# Antibody Fv designs against a WYL domain-containing protein

The target is a bacterial WYL domain-containing protein, with this sequence: MVNTHDLIAQAIREKKQITAYYQDYFREMCPHALGTKKGKPQALFYQFGGESSKGQVFPGSDTNWRCIPIEGLVGVTIREGEWYTANNHSRAQTCIDYIEVEVSI

The starting antibody Fv, numbered sequentially along each chain, is: VH: EVKLVESGGGLVKPGGSLKLSCAASGFKLSHYETSWVRQTPEKRLEWVVSIDPLGYATYLDSVKGRFTVSRDNARNILYLQMTSLRSEDTAMYFCARLPEFDVDSGYYIDVWGAGTSVTVSS VL: DVLMTQTPLSLPVSLGDQASISCRSSQTLQSNRGTNNLDWFLQKPGQSPKLLIYKSPYRYSGVPDRFSGSGSGTDFTLKISRVEAEDLGVYYCFQDFTAVDTFGGGTKLEIK

In silico complex, binder last:
């Protein structure tokens, strides 16, 4: 069985979508980076669908980036689909100190 | 309005105990990483403990085994249980918060409470 | 633990002066992708600290552009291009790169 870490790493390498629950919200996301913050596993996602504490999520808003401690993800599924991103992560992402896997341009 | 209000400070003898509270309003405490930070009488700032949304806590070495952070999600209160208090624990204790997950993917302290004073003295 | 050394401890200025505050860490704060895990806070008299700069050099929302961060790795600088009365207080650098977070000792900006 492939664990959450390996599914996310695979999705980053293959530019595939991830679906999961985090904090009881169903989220549709494109993973961009996987690594650690203070030794805790973290991943950076672009959320393009599903829901958040702020309601339904659509691509192209100011608040699509999610940095998630991957141990909090439930029901993780990898799937084919359109790759969603923004032109930049406009600031250096700040939630991952040691990047293990990062999406290729 | 996002707000953090600390309470429970006071005067205690060395070896004593206190439990600090941080009442949060305007956000769900359990969805944020939060911290206790203290300021000594000499105005030095010292990080004490952080607790993440999953409940994992990391402590300053000098308080490990003496201090315990916890949350009451129903009341939206962060606690700091302090035991075996020493004179060097005398400080103003602040509750602090990192940004909302669904608004900002940043990792920095953006909200502080006003603090509660703890004095450990014979 | 990472030692954070701030200089000067006290910085007397006239209003309108440029001010410069140094922070040095005992180990690199730079991630493997170049992010500097160094923040700057201002604590005004009677208030809690407030964020100015996060992950140097990025200015926090609402912070005036007379504040700027620079440096990398182990050596960081906060500059104020024209000091105003509202800028007076104690400035702290802060790192959260290691498991234990640490603050610098503070720099008091005051009118001479």
């Amino acid at each position: 069985m492939v664990n959450t870490h390996d599914l996310i790493a695979q999705a980053i390498r293959e530019k595939k979508q991830i679906t999961a629950y985090y904090q009881d919200y169903f989220r549709e996301m494109c993973p961009h980076a996987l690594g650690t913050k203070k030794g805790k596993p973290q991943a950076l996602f672009y959320q393009f669908g599903g829901e958040s504490s702020k309601g339904q999520v659509f691509p192209g808003s100011d608040t699509n980036w999610r940095c998630i401690p991957i141990e909090g993800l439930v029901g993780v599924t990898i799937r084919e689909g359109e790759w969603y991103t923004a032109n930049n992560h406009s600031r250096a992402q700040t939630c991952i100190d040691y990047i293990e896997v990062e999406v290729s341009i | 309005e996002v707000k953090l209000v600390e309470s429970g400070g006071g005067l205690v003898k060395p070896g004593g105990s206190l439990k600090l509270s941080c009442a949060a309003s305007g956000f769900k405490l359990s969805h944020y990483e939060t911290s206790w930070v203290r300021q000594t009488p000499e105005k030095r700032l010292e990080w004490v403990v952080s607790i993440d949304p999953l409940g994992y806590a990391t402590y300053l070495d000098s308080v490990k085994g003496r201090f315990t952070v916890s949350r009451d999600n129903a009341r939206n209160i962060l606690y700091l249980q302090m035991t075996s208090l020493r004179s060097e624990d005398t400080a103003m204790y602040f509750c602090a918060r990192l940004p909302e997950f669904d608004v900002d993917s940043g990792y920095y302290i953006d909200v502080w409470g006003a603090g509660t004073s703890v004095t450990v003295s014979s | 633990d990472v030692l954070m050394t701030q200089t000067p401890l006290s910085l007397p200025v006239s209003l309108g002066d440029q001010a410069s505050i140094s922070c040095r860490s005992s180990q690199t704060l730079q991630s493997n992708r170049g992010t500097n895990n160094l923040d700057w806070f201002l604590q005004k008299p009677g208030q809690s600290p407030k964020l100015l700069i996060y992950k140097s050099p990025y200015r926090y929302s609402g912070v005036p552009d007379r504040f700027s961060g620079s440096g990398s790795g182990t050596d960081f600088t906060l500059k104020i291009s024209r000091v105003e009365a509202e800028d007076l207080g104690v400035y702290y650098c802060f790192q959260d790169f290691t498991a234990v977070d640490t603050f610098g000792g503070g720099t008091k900006l005051e009118i001479k």

Every structure and every binding outcome described here is computed, and none has been measured in the laboratory.

## 1. Light chain position 35

The first design puts tyrosine in place of light Thr35, in CDR-L1. It comes out ahead of the starting antibody in the prediction and becomes the working design. Thr35 makes a single side-chain hydrogen bond to the backbone of the target's Gln93. Tyr35 reaches further: it lies against Gln93 and Thr94 and hydrogen-bonds to the backbone of Ile96 and Asp97, as well as to the Asp97 side chain. In exchange, heavy Phe101 loses its contact with the target's Cys67. A likely reason for the gain is that tyrosine combines a broad aromatic ring with a polar hydroxyl, so one residue can offer both surface contact and hydrogen bonding.

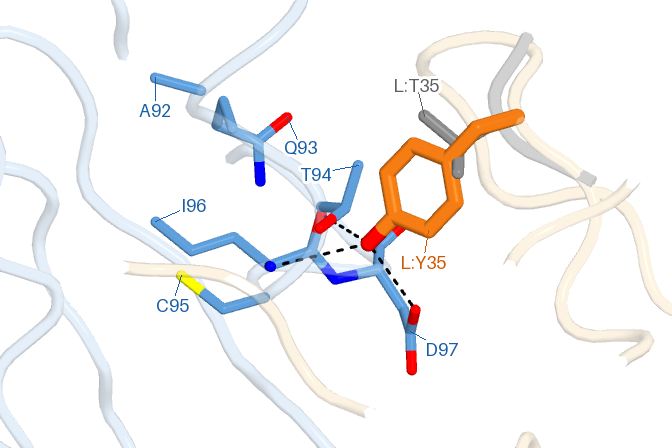
Tyrosine (orange) in place of light Thr35 (gray), with target residues Gln93, Thr94, Ile96 and Asp97 among those in blue. Only one of the repeated predictions is pictured each time, with dashes for its possible hydrogen bonds; the text follows the consensus of the predictions, so the two can differ.

## 2. Heavy chain position 107 with light chain positions 35 and 54

This design carries three mutations: aspartate in place of heavy Tyr107 (CDR-H3), phenylalanine in place of light Tyr35, and glutamine in place of light Tyr54, a framework residue. It falls far behind the working design in the prediction and is set aside. Phe35 still rests on the target's Arg91, Gln93 and Thr94, but every hydrogen bond that Tyr35 makes to Ile96 and Asp97 is gone. Gln54 loses the hydrogen bond that Tyr54 makes to Arg91. Asp107, by contrast, gains a salt bridge with Lys37 and a hydrogen bond to Thr94. The loss of two tyrosine hydroxyls from the light chain may contribute, since neither replacement restores the missing bonds, but the three mutations cannot be separated here.

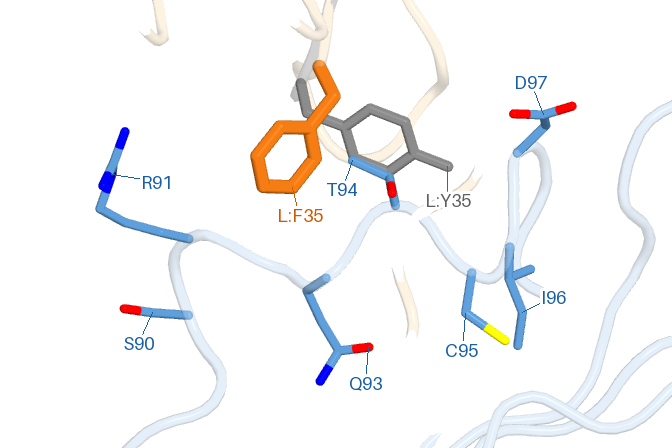
Phenylalanine in place of light Tyr35, with target residues Arg91, Gln93, Thr94, Ile96 and Asp97 among those drawn.

## 3. Heavy chain position 101 with light chain positions 31 and 58

Here glutamine stands in place of heavy Phe101 (CDR-H3), asparagine in place of light Ser31 (CDR-L1), and tryptophan in place of light Tyr58 (CDR-L2). The combination is predicted to diminish binding, so the working design stays as it was. Phe101 lies against the target's Tyr22, Arg66 and Ile68; Gln101 instead hydrogen-bonds to Tyr22 and Gln42 and touches Pro69. Asn31 keeps the contact with Asp97 and adds a hydrogen bond to it, while Trp58 settles on Ala92. Elsewhere, heavy Asp102 loses its salt bridge with Arg66, and light Tyr35 moves off Gln93 and Thr94. The lost charge pairing is one plausible cost, though no single mutation can be blamed.

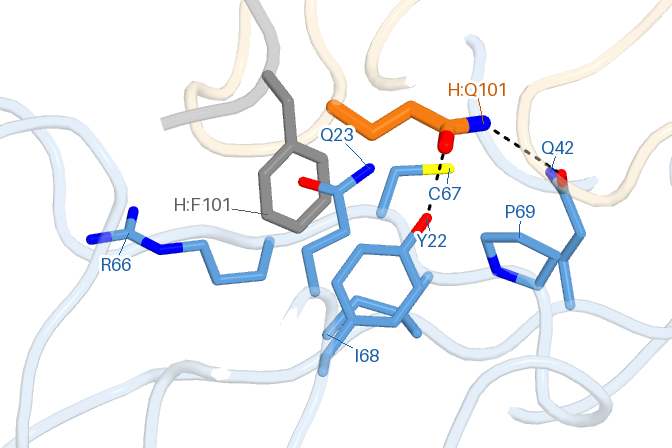
Glutamine in place of heavy Phe101, with target residues Tyr22, Gln42, Arg66, Ile68 and Pro69 among those drawn.

## 4. Heavy chain position 105 with light chain position 54

Two mutations come together: arginine in place of heavy Ser105 (CDR-H3) and glutamate in place of light Tyr54. The prediction puts this design level with the working design, which is kept. Glu54 exchanges the hydrogen bond to the target's Arg91 for a salt bridge, as expected when an acid faces a base. Arg105 makes a hydrogen bond to Thr94 through its backbone, so its long charged side chain adds no clear contact of its own. The whole antibody also shifts on the target: heavy Phe101 gains Leu44, Trp65 and Cys67, while heavy Asp102 loses its salt bridge with Arg27 and heavy Glu100 its hydrogen bond to Ser53. These gains and losses may roughly cancel.

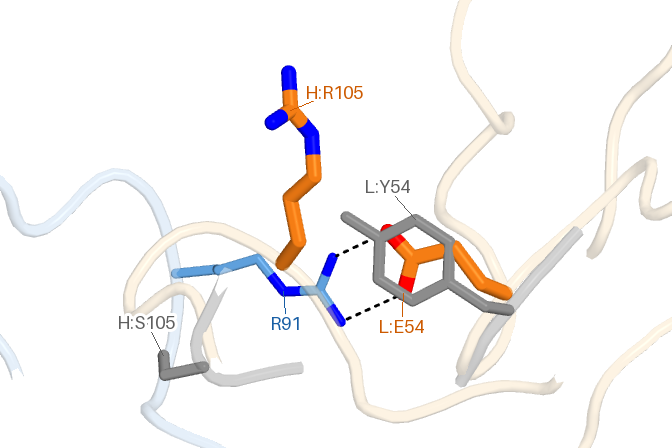
Arginine in place of heavy Ser105 and glutamate in place of light Tyr54, with the old binder laid onto the new pose and target residue Arg91 drawn.

## 5. Heavy chain position 106

Phenylalanine replaces heavy Gly106, near the tip of CDR-H3. The mutation makes no real difference to predicted binding, and the working design does not change. Glycine has no side chain and only grazes the target's Thr94, whereas Phe106 lies against both Ala92 and Thr94. Against that, heavy Asp102 loses its salt bridge with Arg66, and light Tyr35 loses its contact with Gln93. The added aromatic surface is probably offset by what goes missing around it.

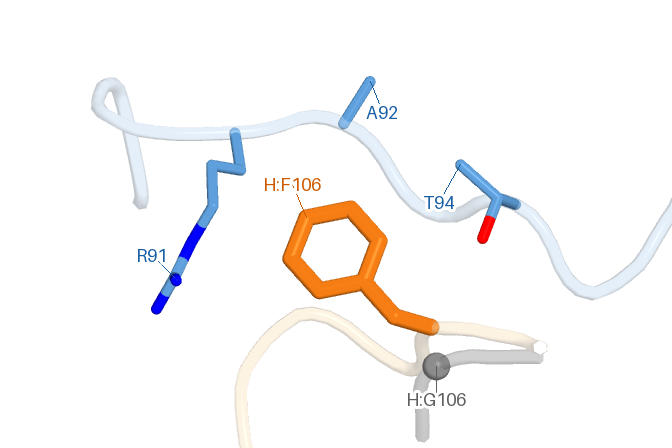
Phenylalanine in place of heavy Gly106, with target residues Arg91, Ala92 and Thr94 drawn.

## 6. Heavy chain positions 31 and 101

This design pairs arginine in place of heavy His31 (CDR-H1) with alanine in place of heavy Phe101. It is predicted to boost binding and becomes the working design, now carrying heavy Arg31, heavy Ala101 and light Tyr35. His31 contacts only the target's Gln23. Arg31 keeps a backbone hydrogen bond there, spreads over Gln23, Tyr25 and Ser53, and adds a hydrogen bond to Tyr25. Ala101 gives up nearly all of the contact that Phe101 has with Tyr22, Arg66 and Ile68. Arginine's longer, polar side chain plausibly accounts for the wider reach at position 31. Since the two mutations arrive together, the gain cannot be assigned to either, but it does show that a large aromatic at heavy 101 is not essential to the prediction.

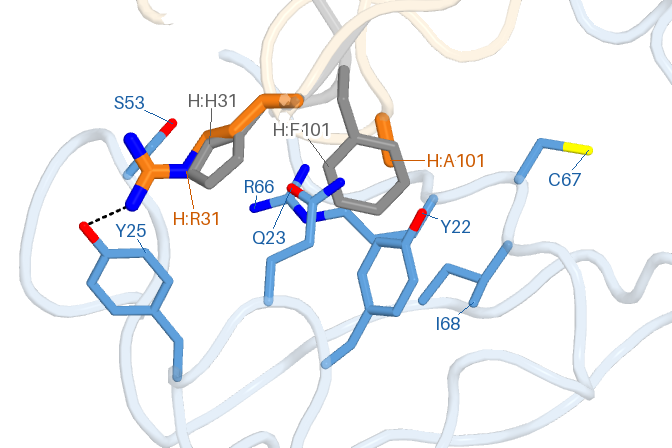
Arginine in place of heavy His31 and alanine in place of heavy Phe101, with target residues Tyr22, Gln23, Tyr25, Ser53, Arg66 and Ile68 among those drawn.

## 7. Light chain positions 33, 59 and 99

Three light chain mutations are made at once: methionine in place of Arg33 (CDR-L1), isoleucine in place of Arg59 (CDR-L2), and valine in place of Ala99 (CDR-L3). Predicted binding is essentially unchanged, and the working design stands. Arg33 forms a salt bridge with the target's Glu102 and lies against Ile99; Met33 keeps only the Ile99 contact. Position 59 has no steady contact with the target before or after. Val99 rests on Lys38, which Ala99 only brushes. Methionine's nonpolar side chain suits Ile99, which may help the design tolerate the loss of the salt bridge.

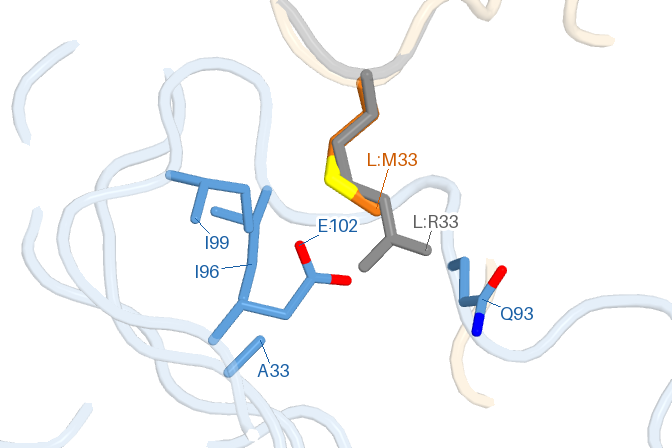
Methionine in place of light Arg33, with target residues Ile99 and Glu102 among those drawn.

## 8. Heavy chain position 107 with light chain position 99

Aspartate takes the place of heavy Tyr107, and leucine the place of light Ala99. This design comes out behind in the prediction, leaving the working design in force. Tyr107 lies across the target's Lys37 and Cys95. Asp107 forms a salt bridge with Lys37 but no longer covers either residue. Leu99 meets Lys38 as lightly as alanine does, and heavy Ser105 loses its contact with Trp65. The short aspartate has less surface to offer than tyrosine, and its new charge pairing may not make up the difference.

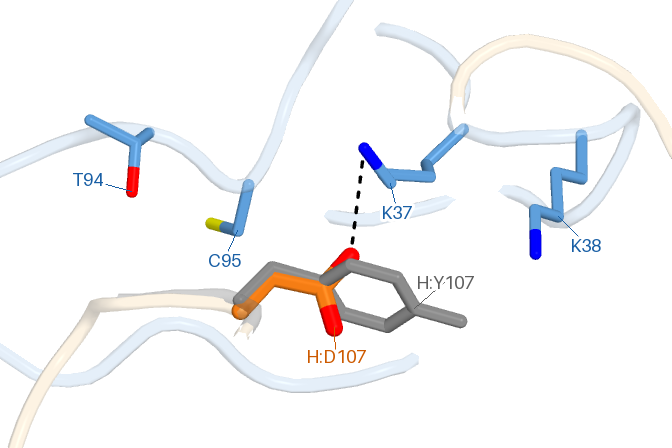
Aspartate in place of heavy Tyr107, with target residues Lys37, Lys38, Thr94 and Cys95 drawn.

## 9. Light chain positions 97 and 99

Leucine is placed at two CDR-L3 positions, replacing light Phe97 and light Ala99. The result is on a par with the working design, which is retained. Leu97 lies against the target's Asp97 and Tyr98, just as Phe97 does, and Leu99 still makes only slight contact with Lys38. Heavy Asp102 loses a backbone hydrogen bond to Thr63, and light Tyr35 loses its contact with Ile96. Leucine is smaller than phenylalanine but also nonpolar, which probably lets it serve in the same place.

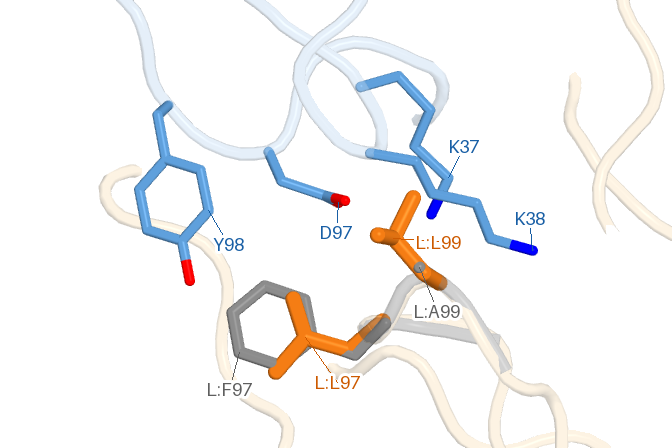
Leucine in place of light Phe97 and light Ala99, with target residues Lys37, Lys38, Asp97 and Tyr98 drawn.

## 10. Light chain position 31

Glycine is substituted for light Ser31 in CDR-L1. No meaningful change in binding is predicted, and the working design remains. Ser31 rests on the target's Asp97; Gly31, lacking a side chain, makes only passing contact with Asp97 and Tyr98. Nearby, light Arg33 gains a backbone-to-backbone hydrogen bond with Asp97, and heavy Tyr107 gains a backbone hydrogen bond to Thr94. The serine side chain is small, so its contact probably contributes little.

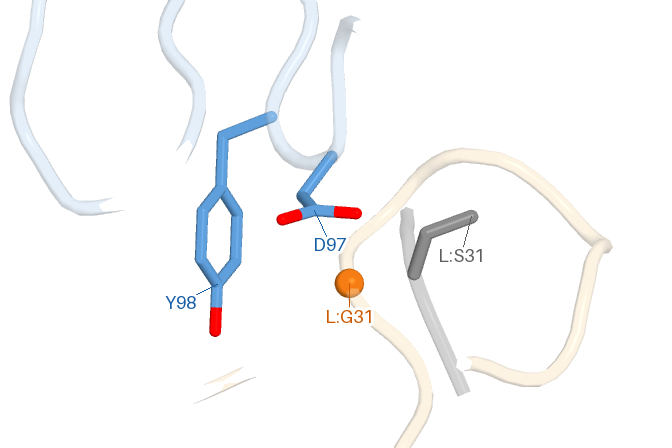
Glycine in place of light Ser31, with target residues Asp97 and Tyr98 drawn.

## 11. Light chain positions 31 and 37

Glycine again replaces light Ser31, this time together with serine in place of light Asn37, also in CDR-L1. The prediction barely moves, and the working design is kept. Ser37 preserves the hydrogen bonds that Asn37 makes to the target's Lys37 and Asp97, while Gly31 behaves as it does in the previous design. Light Tyr35 loses its hydrogen bond to the Ile96 backbone, and heavy Ser105 its contact with Trp65. Serine is shorter than asparagine but still polar, which is likely why it can fill the same role.

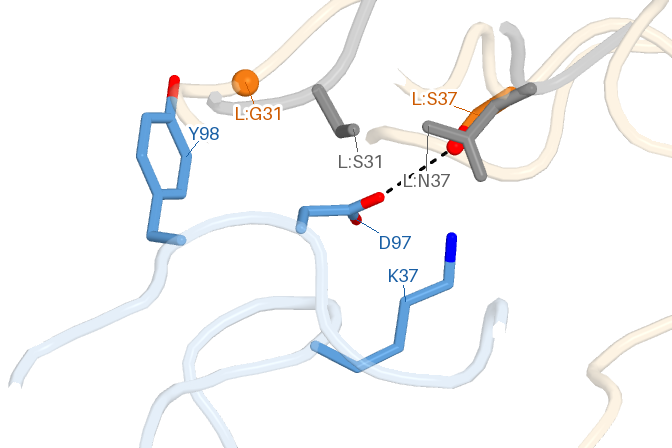
Serine in place of light Asn37 and glycine in place of light Ser31, with target residues Lys37, Asp97 and Tyr98 drawn.

## 12. Heavy chain positions 52 and 108

Glutamate replaces heavy Asp52 in CDR-H2, and leucine replaces heavy Tyr108 in CDR-H3. A loss is predicted, and the working design carries on unaltered. Glu52 keeps the salt bridge with the target's Lys40 and gains extra contact with it, so the direct contacts at this position look no poorer. Position 108 has no steady contact with the target either way. The visible losses lie elsewhere: heavy Leu54 leaves Pro69, heavy Asp102 leaves Ser53, and heavy Ser105 leaves Trp65. The longer glutamate may disturb its neighbors, but the contacts do not settle which mutation is responsible.

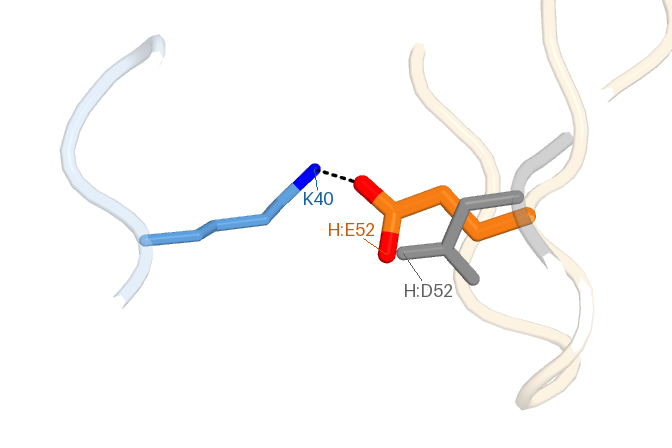
Glutamate in place of heavy Asp52, with target residue Lys40 drawn.

## 13. Light chain position 97

Leucine replaces light Phe97, now as the only mutation. Predicted binding holds steady, and the working design is unchanged. Leu97 keeps the contacts with the target's Asp97 and Tyr98, and the one listed loss is light Tyr35's contact with Ile96. An aromatic ring therefore seems unnecessary here, probably because a nonpolar side chain of moderate size is enough.

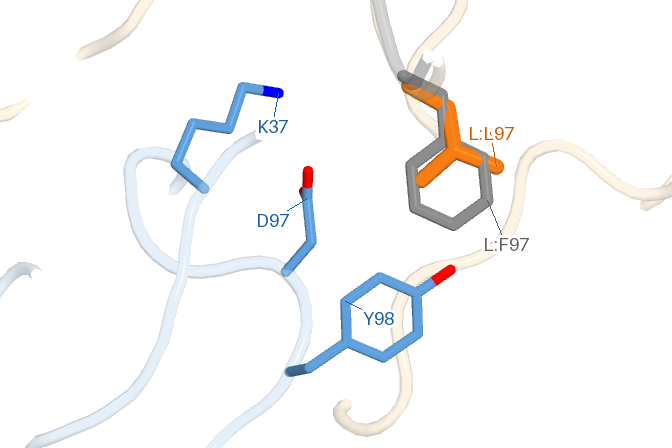
Leucine in place of light Phe97, with target residues Lys37, Asp97 and Tyr98 drawn.

## 14. Heavy chain position 107

Aspartate replaces heavy Tyr107 with nothing else altered. The mutation on its own is predicted to diminish binding, and the working design is kept. As before, Asp107 gains a salt bridge with the target's Lys37 and loses the broad contact with Lys37 and Cys95. Heavy Arg31 also loses its backbone hydrogen bond to Gln23. The opposite charge looks well matched to lysine, yet the lost tyrosine surface probably matters more.

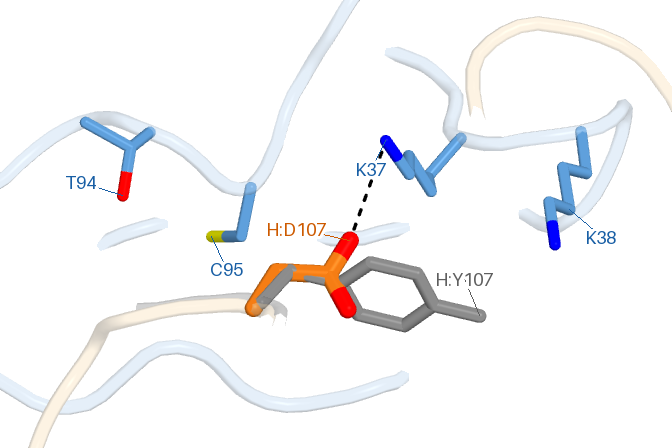
Aspartate in place of heavy Tyr107, with target residues Lys37, Lys38, Thr94 and Cys95 drawn.

## 15. Heavy chain positions 32 and 53 with light chain position 31

The mutations here are histidine in place of heavy Tyr32 (CDR-H1), valine in place of heavy Pro53 (CDR-H2), and glycine in place of light Ser31. Together they bring a predicted gain, and this becomes the working design. The contacts do not explain it. Position 32 has no steady contact with the target before or after, Val53 only skims Tyr22, Gln23 and Pro69, and Gly31 gives up the serine's contact with Asp97. Heavy Arg31 even loses its backbone hydrogen bond to Gln23 and its contact with Tyr25, though a hydrogen bond to Tyr25 remains. Glycine at light 31 makes no difference by itself in design 10, so the gain probably depends on the heavy chain mutations or on the combination.

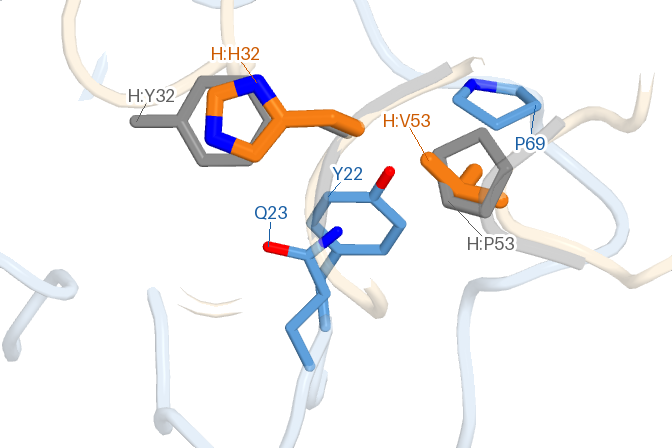
Histidine in place of heavy Tyr32 and valine in place of heavy Pro53, with target residues Tyr22, Gln23 and Pro69 drawn.

## The final design

Design 15 is the best overall and is predicted to bind far better than the starting antibody. It carries heavy Arg31, His32, Val53 and Ala101, with light Gly31 and Tyr35: VH: EVKLVESGGGLVKPGGSLKLSCAASGFKLSRHETSWVRQTPEKRLEWVVSIDVLGYATYLDSVKGRFTVSRDNARNILYLQMTSLRSEDTAMYFCARLPEADVDSGYYIDVWGAGTSVTVSS VL: DVLMTQTPLSLPVSLGDQASISCRSSQTLQGNRGYNNLDWFLQKPGQSPKLLIYKSPYRYSGVPDRFSGSGSGTDFTLKISRVEAEDLGVYYCFQDFTAVDTFGGGTKLEIK

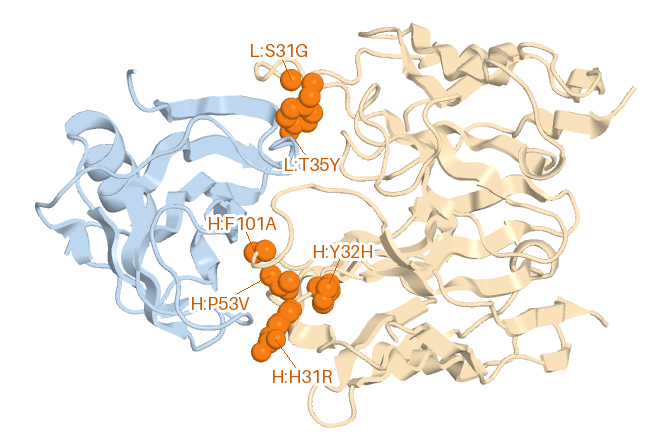
The whole final complex, with the target in pale blue, the binder in pale orange, and the side chains that differ from the start as orange spheres.

## What this target wants from a binder

The clearest lesson is at light 35, where the predictions favor tyrosine over threonine. Its ring and hydroxyl together engage the strand from Thr94 to Asp97. Phenylalanine appears only in a losing trio, so the value of the hydroxyl is likely but not isolated.

Heavy 107 should stay tyrosine rather than become aspartate. That change loses ground alone and in both combinations tried, despite the salt bridge it offers Lys37. Pairing a charge is not enough when broad contact is lost.

The target's face is rich in basic residues, and the final model meets them with acids: heavy Asp52 at Lys40, heavy Asp102 at Arg27 and Arg66, and light Asp101 at Lys38. Asp102 and Asp101 are never mutated, so their importance is inferred from contacts alone. Glutamate at heavy 52 occurs only in a losing pair, which makes aspartate the safer choice.

At heavy 31, a long polar arginine that reaches Tyr25 and Ser53 looks favorable, though it arrives together with alanine at heavy 101. That position does not need a large aromatic, and glutamine there appears only in a losing trio.

Other positions are forgiving. Light 97 accepts leucine for phenylalanine, light 31 accepts glycine, and light 37 appears to accept serine, which keeps the polar contacts. Histidine at heavy 32 and valine at heavy 53 are worth keeping as a set, because their separate effects are unknown.